The target is an ANTAR domain-containing protein from Streptomyces.

Target sequence: MMTTSRAQRPLPVDGRDDVVARLERENAQLRQAVDSHATVDQAIGVLVAVHRLEPAAGFEVLREVSQHTNTRLHTVAETVLSWAAGKDRLPPPVDQELKAAMKRRLDAGNGMDQPG

Starting minibinder sequence: SPEDERRLMELIRRRVPELAEAARELLREGRSPEEVVEELLRRVRERAREEGIDVEEFYANPGHPAFKEATKELWIIVDHAWGIVEEERRRRRR

This is the structural model for those sequences.
Amino acid sequence: MMTTSRAQRPLPVDGRDDVVARLERENAQLRQAVDSHATVDQAIGVLVAVHRLEPAAGFEVLREVSQHTNTRLHTVAETVLSWAAGKDRLPPPVDQELKAAMKRRLDAGNGMDQPG
Amino acid sequence: SPEDERRLMELIRRRVPELAEAARELLREGRSPEEVVEELLRRVRERAREEGIDVEEFYANPGHPAFKEATKELWIIVDHAWGIVEEERRRRRR
Repeated sequence: MMTTSRAQRPLPVDGRDDVVARLERENAQLRQAVDSHATVDQAIGVLVAVHRLEPAAGFEVLREVSQHTNTRLHTVAETVLSWAAGKDRLPPPVDQELKAAMKRRLDAGNGMDQPG
Repeated sequence: SPEDERRLMELIRRRVPELAEAARELLREGRSPEEVVEELLRRVRERAREEGIDVEEFYANPGHPAFKEATKELWIIVDHAWGIVEEERRRRRR
């Protein structure tokens, strides 16, 4: 009778269906992560072209904006692409943090902007 | 070397499911996305050593293109995991 009590719920399902369901969910999430890679790379290209950044700096700008707005990197990238396509203005928080991130790079690279 | 850089990136791509799961686990423990990326970089280094990929030049120089590329890949993985974990937290606060 101990077996009946322990096998009552989804026991036959737990071992196989739990693993399969987890793997299917992870697979779908990983496909979404791959798509995020493309979105991020496209947004980097926009920032590189618009602000004449090195590609590595473009990624760092997106990452810093993501962190300072507590917003996923993917979402920041989508916002930049929507703006580049002429669909929307940059939201003020993203615009502000982009400007701040670029200023920090100029300060780190040469100590300060030129007066004037 | 260019060959070791290619092998490092292939290693990361092959292990995306494992890295994504690890990222979710570490984020659930309360680590920041940045801390998680740093830990995953360390684990990737260990795995590269186990597979005979010489990555020490990359890790010794954070400006190295191979290191920057690996770091970017891990950030993207961790960012996706971060979204998942944050959604889980919102559901639990209900």

All structures and binding effects described here are computed, not measured.

## Mutant 1: K72R

K72R, in binder helix 4, is predicted to bind worse than the starting design. Binder Lys72 forms a salt bridge with target Asp41 and rests against Phe59. Arginine keeps both and also reaches target His37, so the contacts do not explain the loss. The starting design remains the running best.

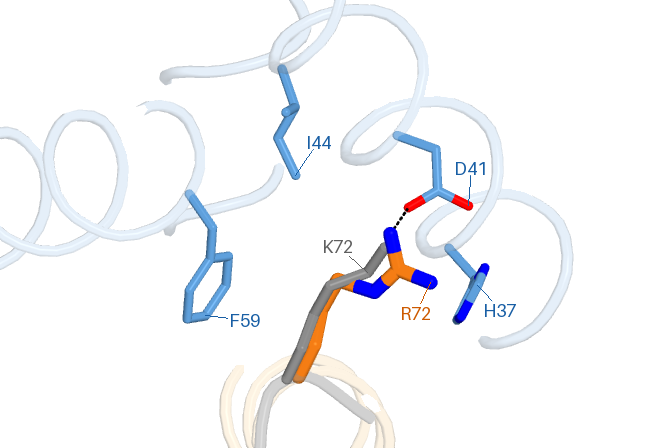
K72R beside target His37, Asp41, Ile44 and Phe59, with the old side chain gray, the new one orange and target residues blue. In every panel, a dashed line is a polar contact in that particular model; only those that persist from model to model count as bonds in the text.

## Mutant 2: I76L

With I76L in helix 4, predicted affinity increases. Binder Ile76 lies against target Ser36, His37 and Val40; leucine keeps His37 and Val40. Elsewhere, binder Trp75 gains target Leu73, while binder Val16 leaves target Leu30 and binder Glu73 loses its hydrogen bond to target His37. Leucine's shape or greater helix propensity may outweigh the lost contacts. I76L is carried forward.

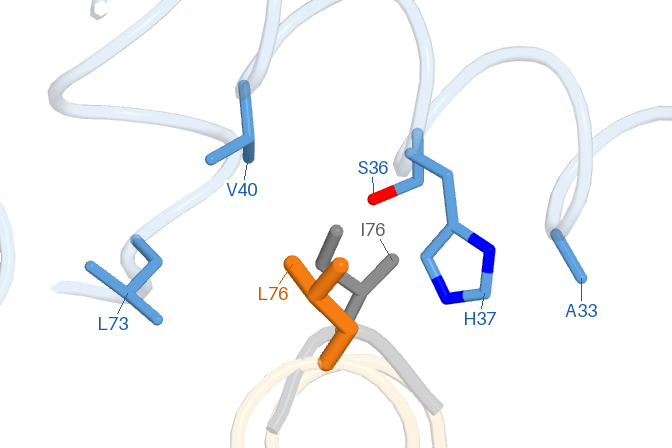
I76L with target Ala33, Ser36, His37, Val40 and Leu73.

## Mutant 3: P17F, V78A, H80Q

P17F in helix 1, with V78A and H80Q in helix 4, gives a predicted gain. In the running best, binder Pro17 has no lasting contact, whereas phenylalanine lies along target Glu26, Gln29 and Leu30. Binder Gln80 keeps histidine's contact with target Ala33 and adds hydrogen bonds to Gln32 and the Gln29 backbone. Position 78 stays out of steady contact, and binder Glu73 regains its bond to target His37.

Both the added burial and the hydrogen bonds could contribute, but their effects cannot be separated. All three mutations join the running best.

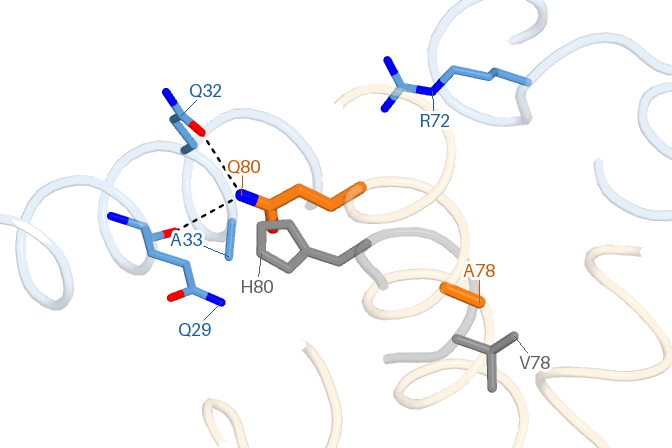
H80Q and V78A with target Gln29, Gln32, Ala33 and Arg72.

## Mutant 4: F17W, E34K, K72L

Combining F17W, E34K and K72L, in helices 1, 2 and 4, is predicted to destabilize the complex. Binder Trp17 retains target Leu30 but gives up Glu26 and Gln29. Binder Glu34 hydrogen-bonds to target Gln67, which lysine only grazes. Binder Leu72 still meets target Phe59 but cannot pair with Asp41. Any of these changes might be costly, despite a new contact between binder Ile84 and target Gln29. None is kept.

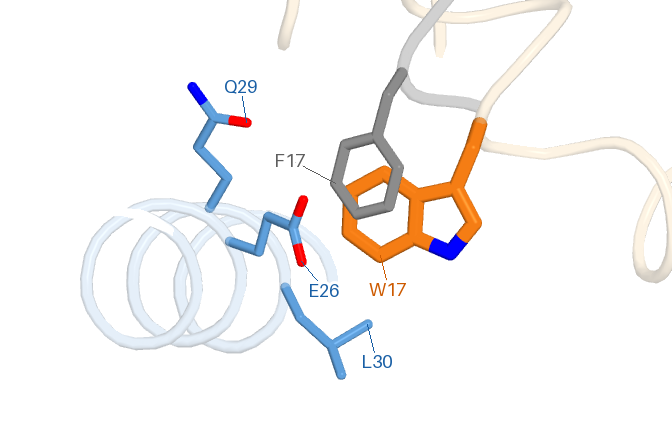
F17W beside target Glu26, Gln29 and Leu30.

## Mutant 5: F17P, L76I, Q80H

F17P, L76I and Q80H restore three starting residues, and predicted affinity is lower than for the running best. Binder Pro17 reaches only target Leu30, which binder Val16 also touches again. Binder Ile76 recovers target Ser36, and binder His80 hydrogen-bonds to target Gln32 and the Gln29 backbone as glutamine does, though it loses Ala33. Since those bonds survive, the loss may reflect poorer surface fit, with no single reversion identifiable as the cause. The running best stands.

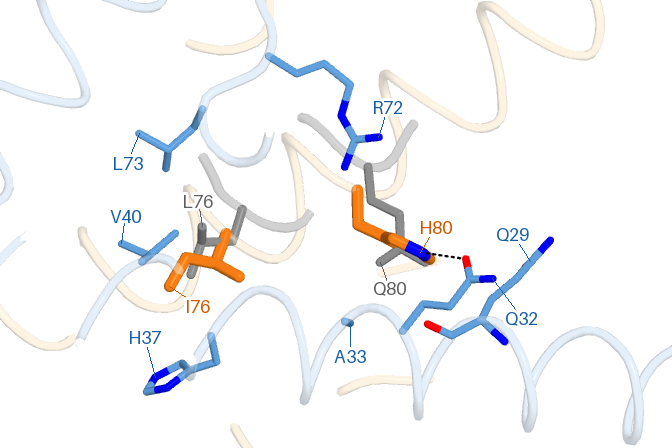
Q80H and L76I with target residues including Gln29, Gln32, His37 and Val40.

## Mutant 6: D79N

D79N in helix 4 brings a large predicted loss. Binder Asp79 forms a salt bridge and a backbone hydrogen bond with target Arg72, nestles against Arg72 and Leu73, and hydrogen-bonds to the backbone of Leu73 and His74. With asparagine, the binder cannot be placed reliably. The two side chains are nearly the same size, which suggests that the charge matters: a carboxylate suits both an arginine and the exposed backbone NH groups at the start of a target helix. Aspartate stays.

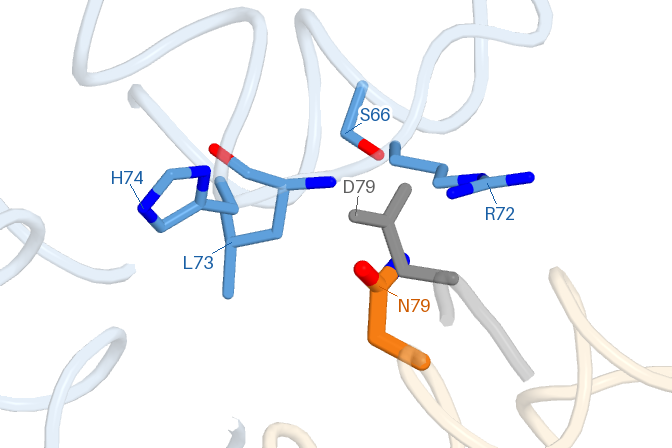
D79N with target Ser66, Arg72, Leu73 and His74.

## Mutant 7: K72I

The helix 4 mutant K72I is predicted to bind far worse. Isoleucine touches target His37 and Phe59, but the salt bridge to Asp41 disappears, as does the bond from binder Glu34 to target Gln67. Binder Val16, Lys68 and Leu76 pick up target Leu30, Ala56 and Ser36, respectively, without rescuing the result. Leaving target Asp41 unpaired is a likely cost, although the predicted loss with K72R implies that charge alone is not enough. Lysine is retained.

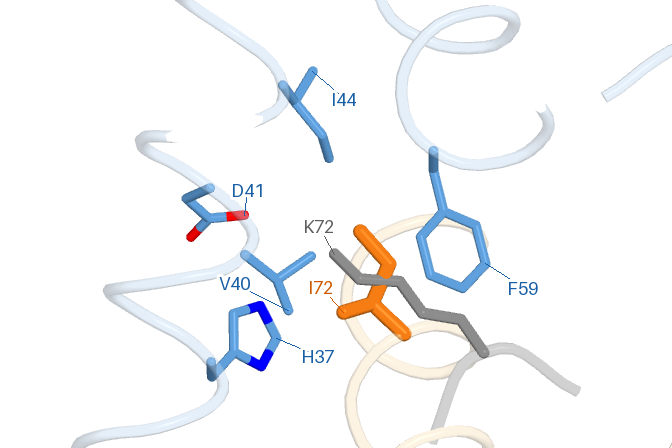
K72I among target His37, Val40, Asp41, Ile44 and Phe59.

## Mutant 8: D79S

With D79S, predicted affinity decreases sharply. No dependable bound arrangement emerges, so serine's contacts are unknown. Being short and neutral, it probably cannot span target Arg72 and the Leu73 and His74 backbone as aspartate does. Like D79N, it points to a need for the carboxylate, and it is dropped.

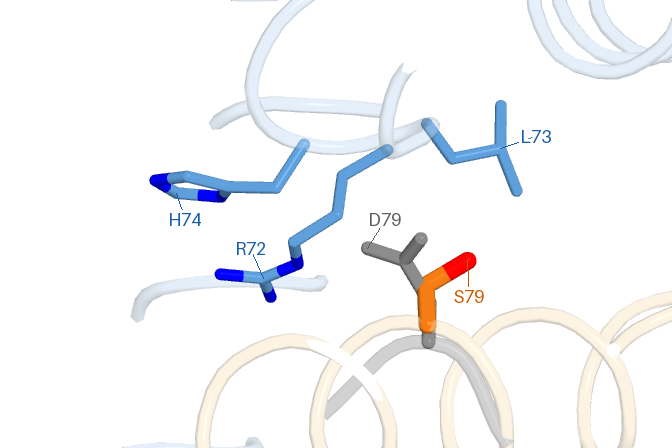
D79S laid onto the running best's pose, with target Arg72, Leu73 and His74.

## Mutant 9: Q80N

Q80N in helix 4 leaves predicted affinity about the same. The shorter amide loses glutamine's hydrogen bonds to target Gln32 and the Gln29 backbone, along with the Ala33 contact, and merely brushes Gln29, Gln32 and Arg72. Those bonds may be worth little overall, perhaps because water can satisfy the same groups. The running best keeps Gln80.

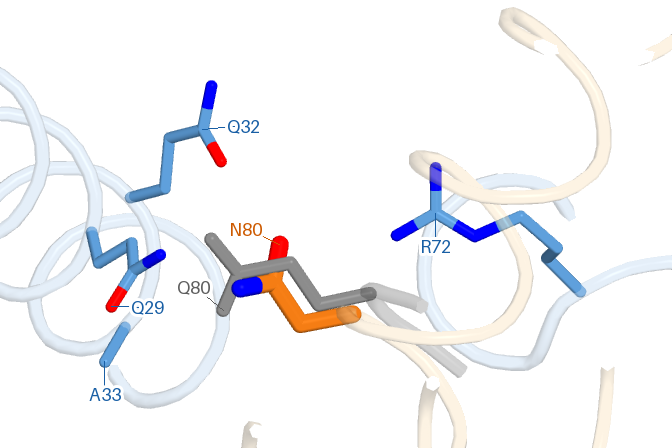
Q80N near target Gln29, Gln32, Ala33 and Arg72.

## Mutant 10: W75S

W75S in helix 4 is predicted to destabilize the complex severely. Binder Trp75 spreads across target Phe59, Arg63, Gln67 and Leu73, whereas the serine mutant has no trustworthy placement. A small hydroxyl side chain presumably leaves bare the broad surface that the indole ring covers. Tryptophan stays.

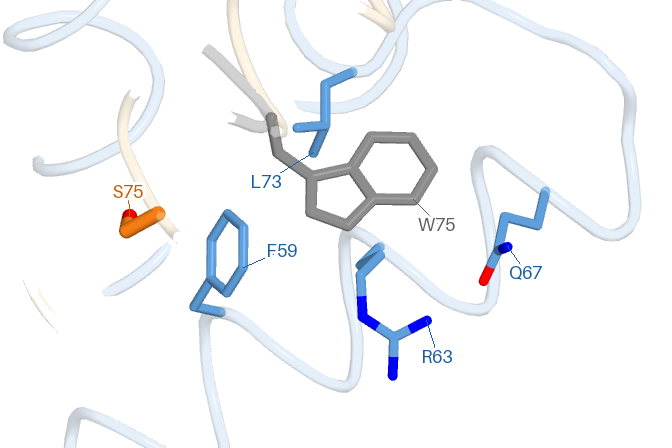
W75S superimposed on the running best's pose, with target Phe59, Arg63, Gln67 and Leu73.

## Mutant 11: V16F

V16F in helix 1 is predicted to stabilize the complex. Binder Val16 only skims target Leu30, while phenylalanine settles against Gln29, Leu30 and Ala33. The larger ring likely buries nonpolar surface that valine cannot reach, extending the patch covered by neighbouring binder Phe17. As the only mutation here, V16F earns the credit and enters the running best.

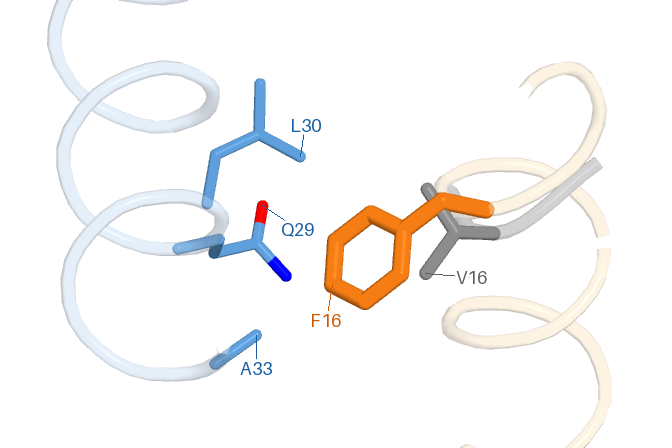
V16F beside target Gln29, Leu30 and Ala33.

## Mutant 12: L76N

For L76N in helix 4, predicted affinity is much lower. Binder Leu76 sits against target His37 and Val40; with asparagine, the modelled complex becomes uncertain. Both leucine and isoleucine are accommodated here, so the likely problem is a polar amide shedding its water to face a largely nonpolar spot. The mutation is discarded.

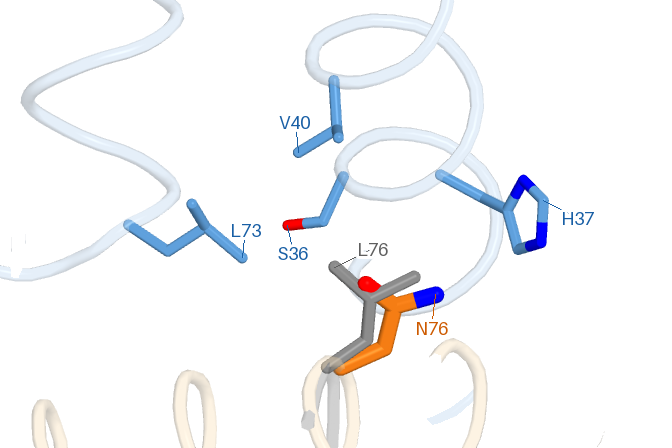
L76N overlaid on the running best's pose, with target Ser36, His37, Val40 and Leu73.

## Mutant 13: F17S, R24L, W82Q

F17S and R24L in helix 1, together with W82Q in helix 4, produce a large predicted loss. Binder Ser17 trades phenylalanine's coverage of target Glu26, Gln29 and Leu30 for a faint touch on Glu26. Binder Leu24 loses arginine's marginal contact with target Gln29. Binder Trp82 covers the target loop at Asn70, Thr71 and Arg72, but glutamine holds only Arg72. Binder Trp75 also loses target Gln67. Removing two aromatic rings is a plausible cause, though each mutation's share is unknown. None is carried forward.

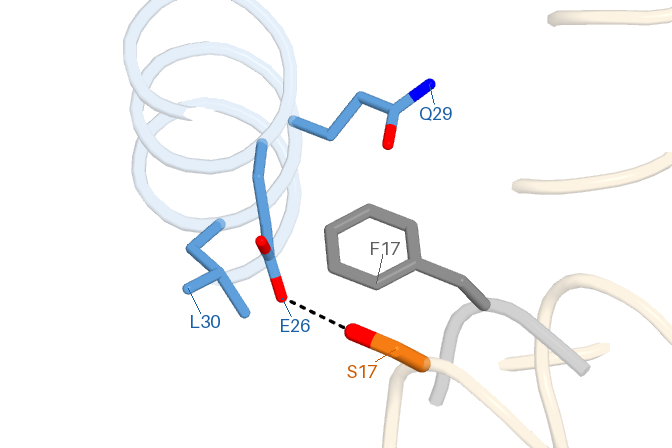
F17S with target Glu26, Gln29 and Leu30.

## Mutant 14: W75L

W75L is predicted to bind much worse than the running best. Leucine keeps target Phe59 and Arg63 but misses Gln67, and binder Phe16 slips off target Gln29. Hydrophobic character alone seems insufficient at this helix 4 position, where tryptophan's broad, flat ring probably matters. The running best is unchanged.

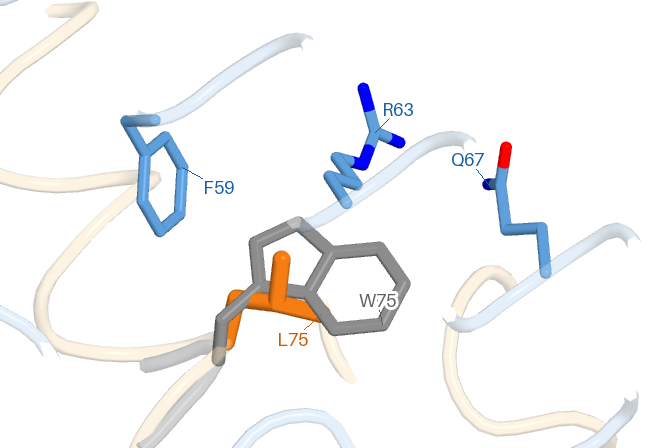
W75L against target Phe59, Arg63 and Gln67.

## Mutant 15: W75R

With W75R, predicted affinity decreases steeply. Tryptophan's contacts with target Phe59, Arg63 and Gln67 give way to a model too uncertain to interpret. Arginine is long, but it is flexible and would bring positive charge near target Arg63. Taken with serine and leucine, it suggests a need for a large aromatic surface, and binder Trp75 remains.

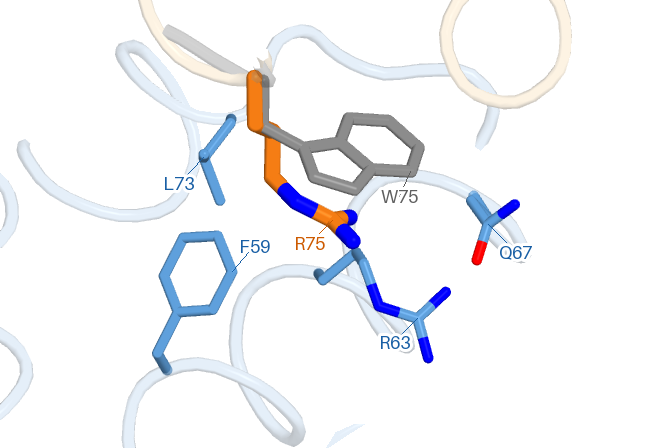
W75R laid onto the running best's pose, with target Phe59, Arg63, Gln67 and Leu73.

## Mutant 16: W82D

W82D in helix 4 is predicted to destabilize the complex greatly. Tryptophan's coverage of target Asn70, Thr71 and Arg72 shrinks to a glancing contact with Arg72, and the binder shifts on the target. Aspartate could in principle pair with that arginine, but no salt bridge appears. The loop seems to favor a wide ring to lean on, consistent with mutant 13. Tryptophan is kept.

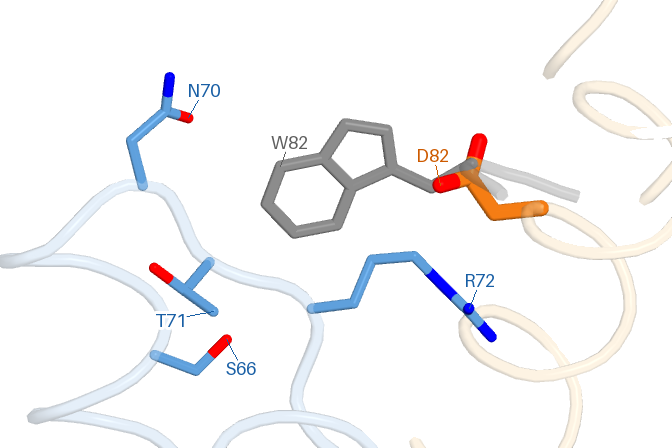
W82D with target Ser66, Asn70, Thr71 and Arg72.

## Mutant 17: F17L

F17L in helix 1 is predicted to bind about as well as the running best. Leucine maintains contact with target Glu26 and Leu30 while losing Gln29. With binder Phe16 alongside, a sizeable nonpolar side chain appears sufficient here, aromatic or not. The running best retains Phe17.

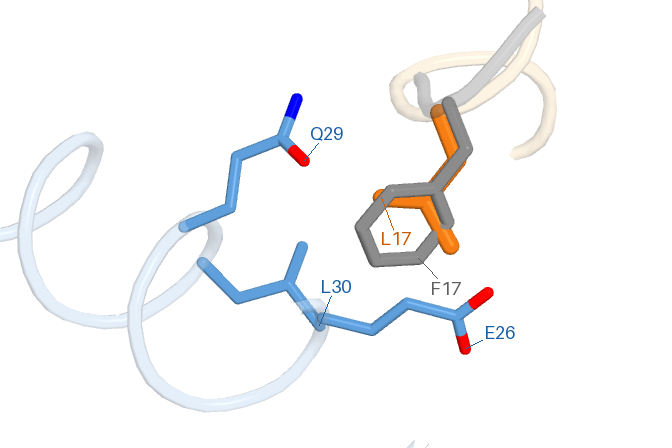
F17L next to target Glu26, Gln29 and Leu30.

## Mutant 18: D4E

After D4E, near the start of helix 1, predicted affinity is essentially unchanged. Neither aspartate nor glutamate engages the target consistently, and the charge is conserved, so little effect is expected. The mutation is not adopted.

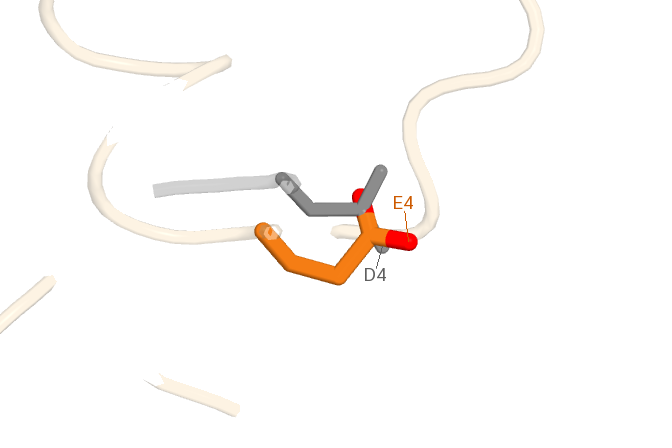
D4E, with no target residue close enough to draw.

## The final design

The best design overall is mutant 11, which carries V16F, P17F, I76L, V78A and H80Q. It is predicted to bind far better than the starting design, and its interface is modelled with confidence.

Final sequence: SPEDERRLMELIRRRFFELAEAARELLREGRSPEEVVEELLRRVRERAREEGIDVEEFYANPGHPAFKEATKELWLIADQAWGIVEEERRRRRR

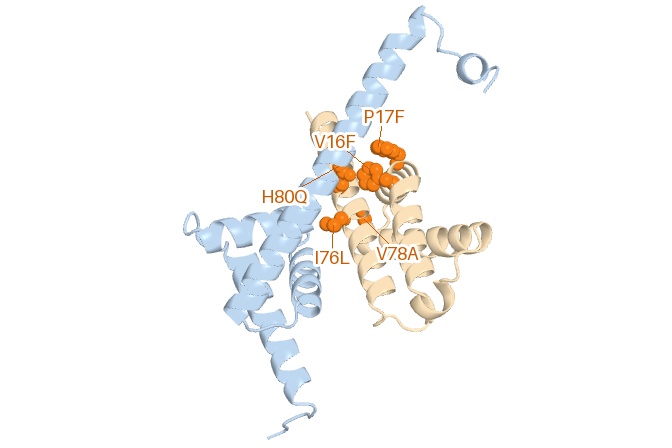
The final complex, with the target pale blue, the binder pale orange and side chains that differ from the start as orange spheres.

## What this target wants from a binder

The predictions favor an interface built on binder helix 4. Position 79 calls for aspartate, facing target Arg72 and the Leu73 and His74 backbone. Tryptophan is favored at 75, across target Phe59, Arg63 and Gln67, and at 82, on the target loop from Asn70 to Arg72. Leucine is the best residue tried at 76, against target His37 and Val40, and lysine the best at 72, paired with target Asp41.

On binder helix 1, the predictions favor bulky nonpolar side chains around target Leu30: phenylalanine at 16, and phenylalanine or leucine at 17. Binder position 80 accepts either glutamine or asparagine, despite their different hydrogen bonding.

The changes to avoid, by these predictions, are neutralizing binder Asp79, replacing either interface tryptophan with a smaller or charged residue, making position 76 polar, and exchanging binder Lys72 for a hydrophobic residue or even for arginine.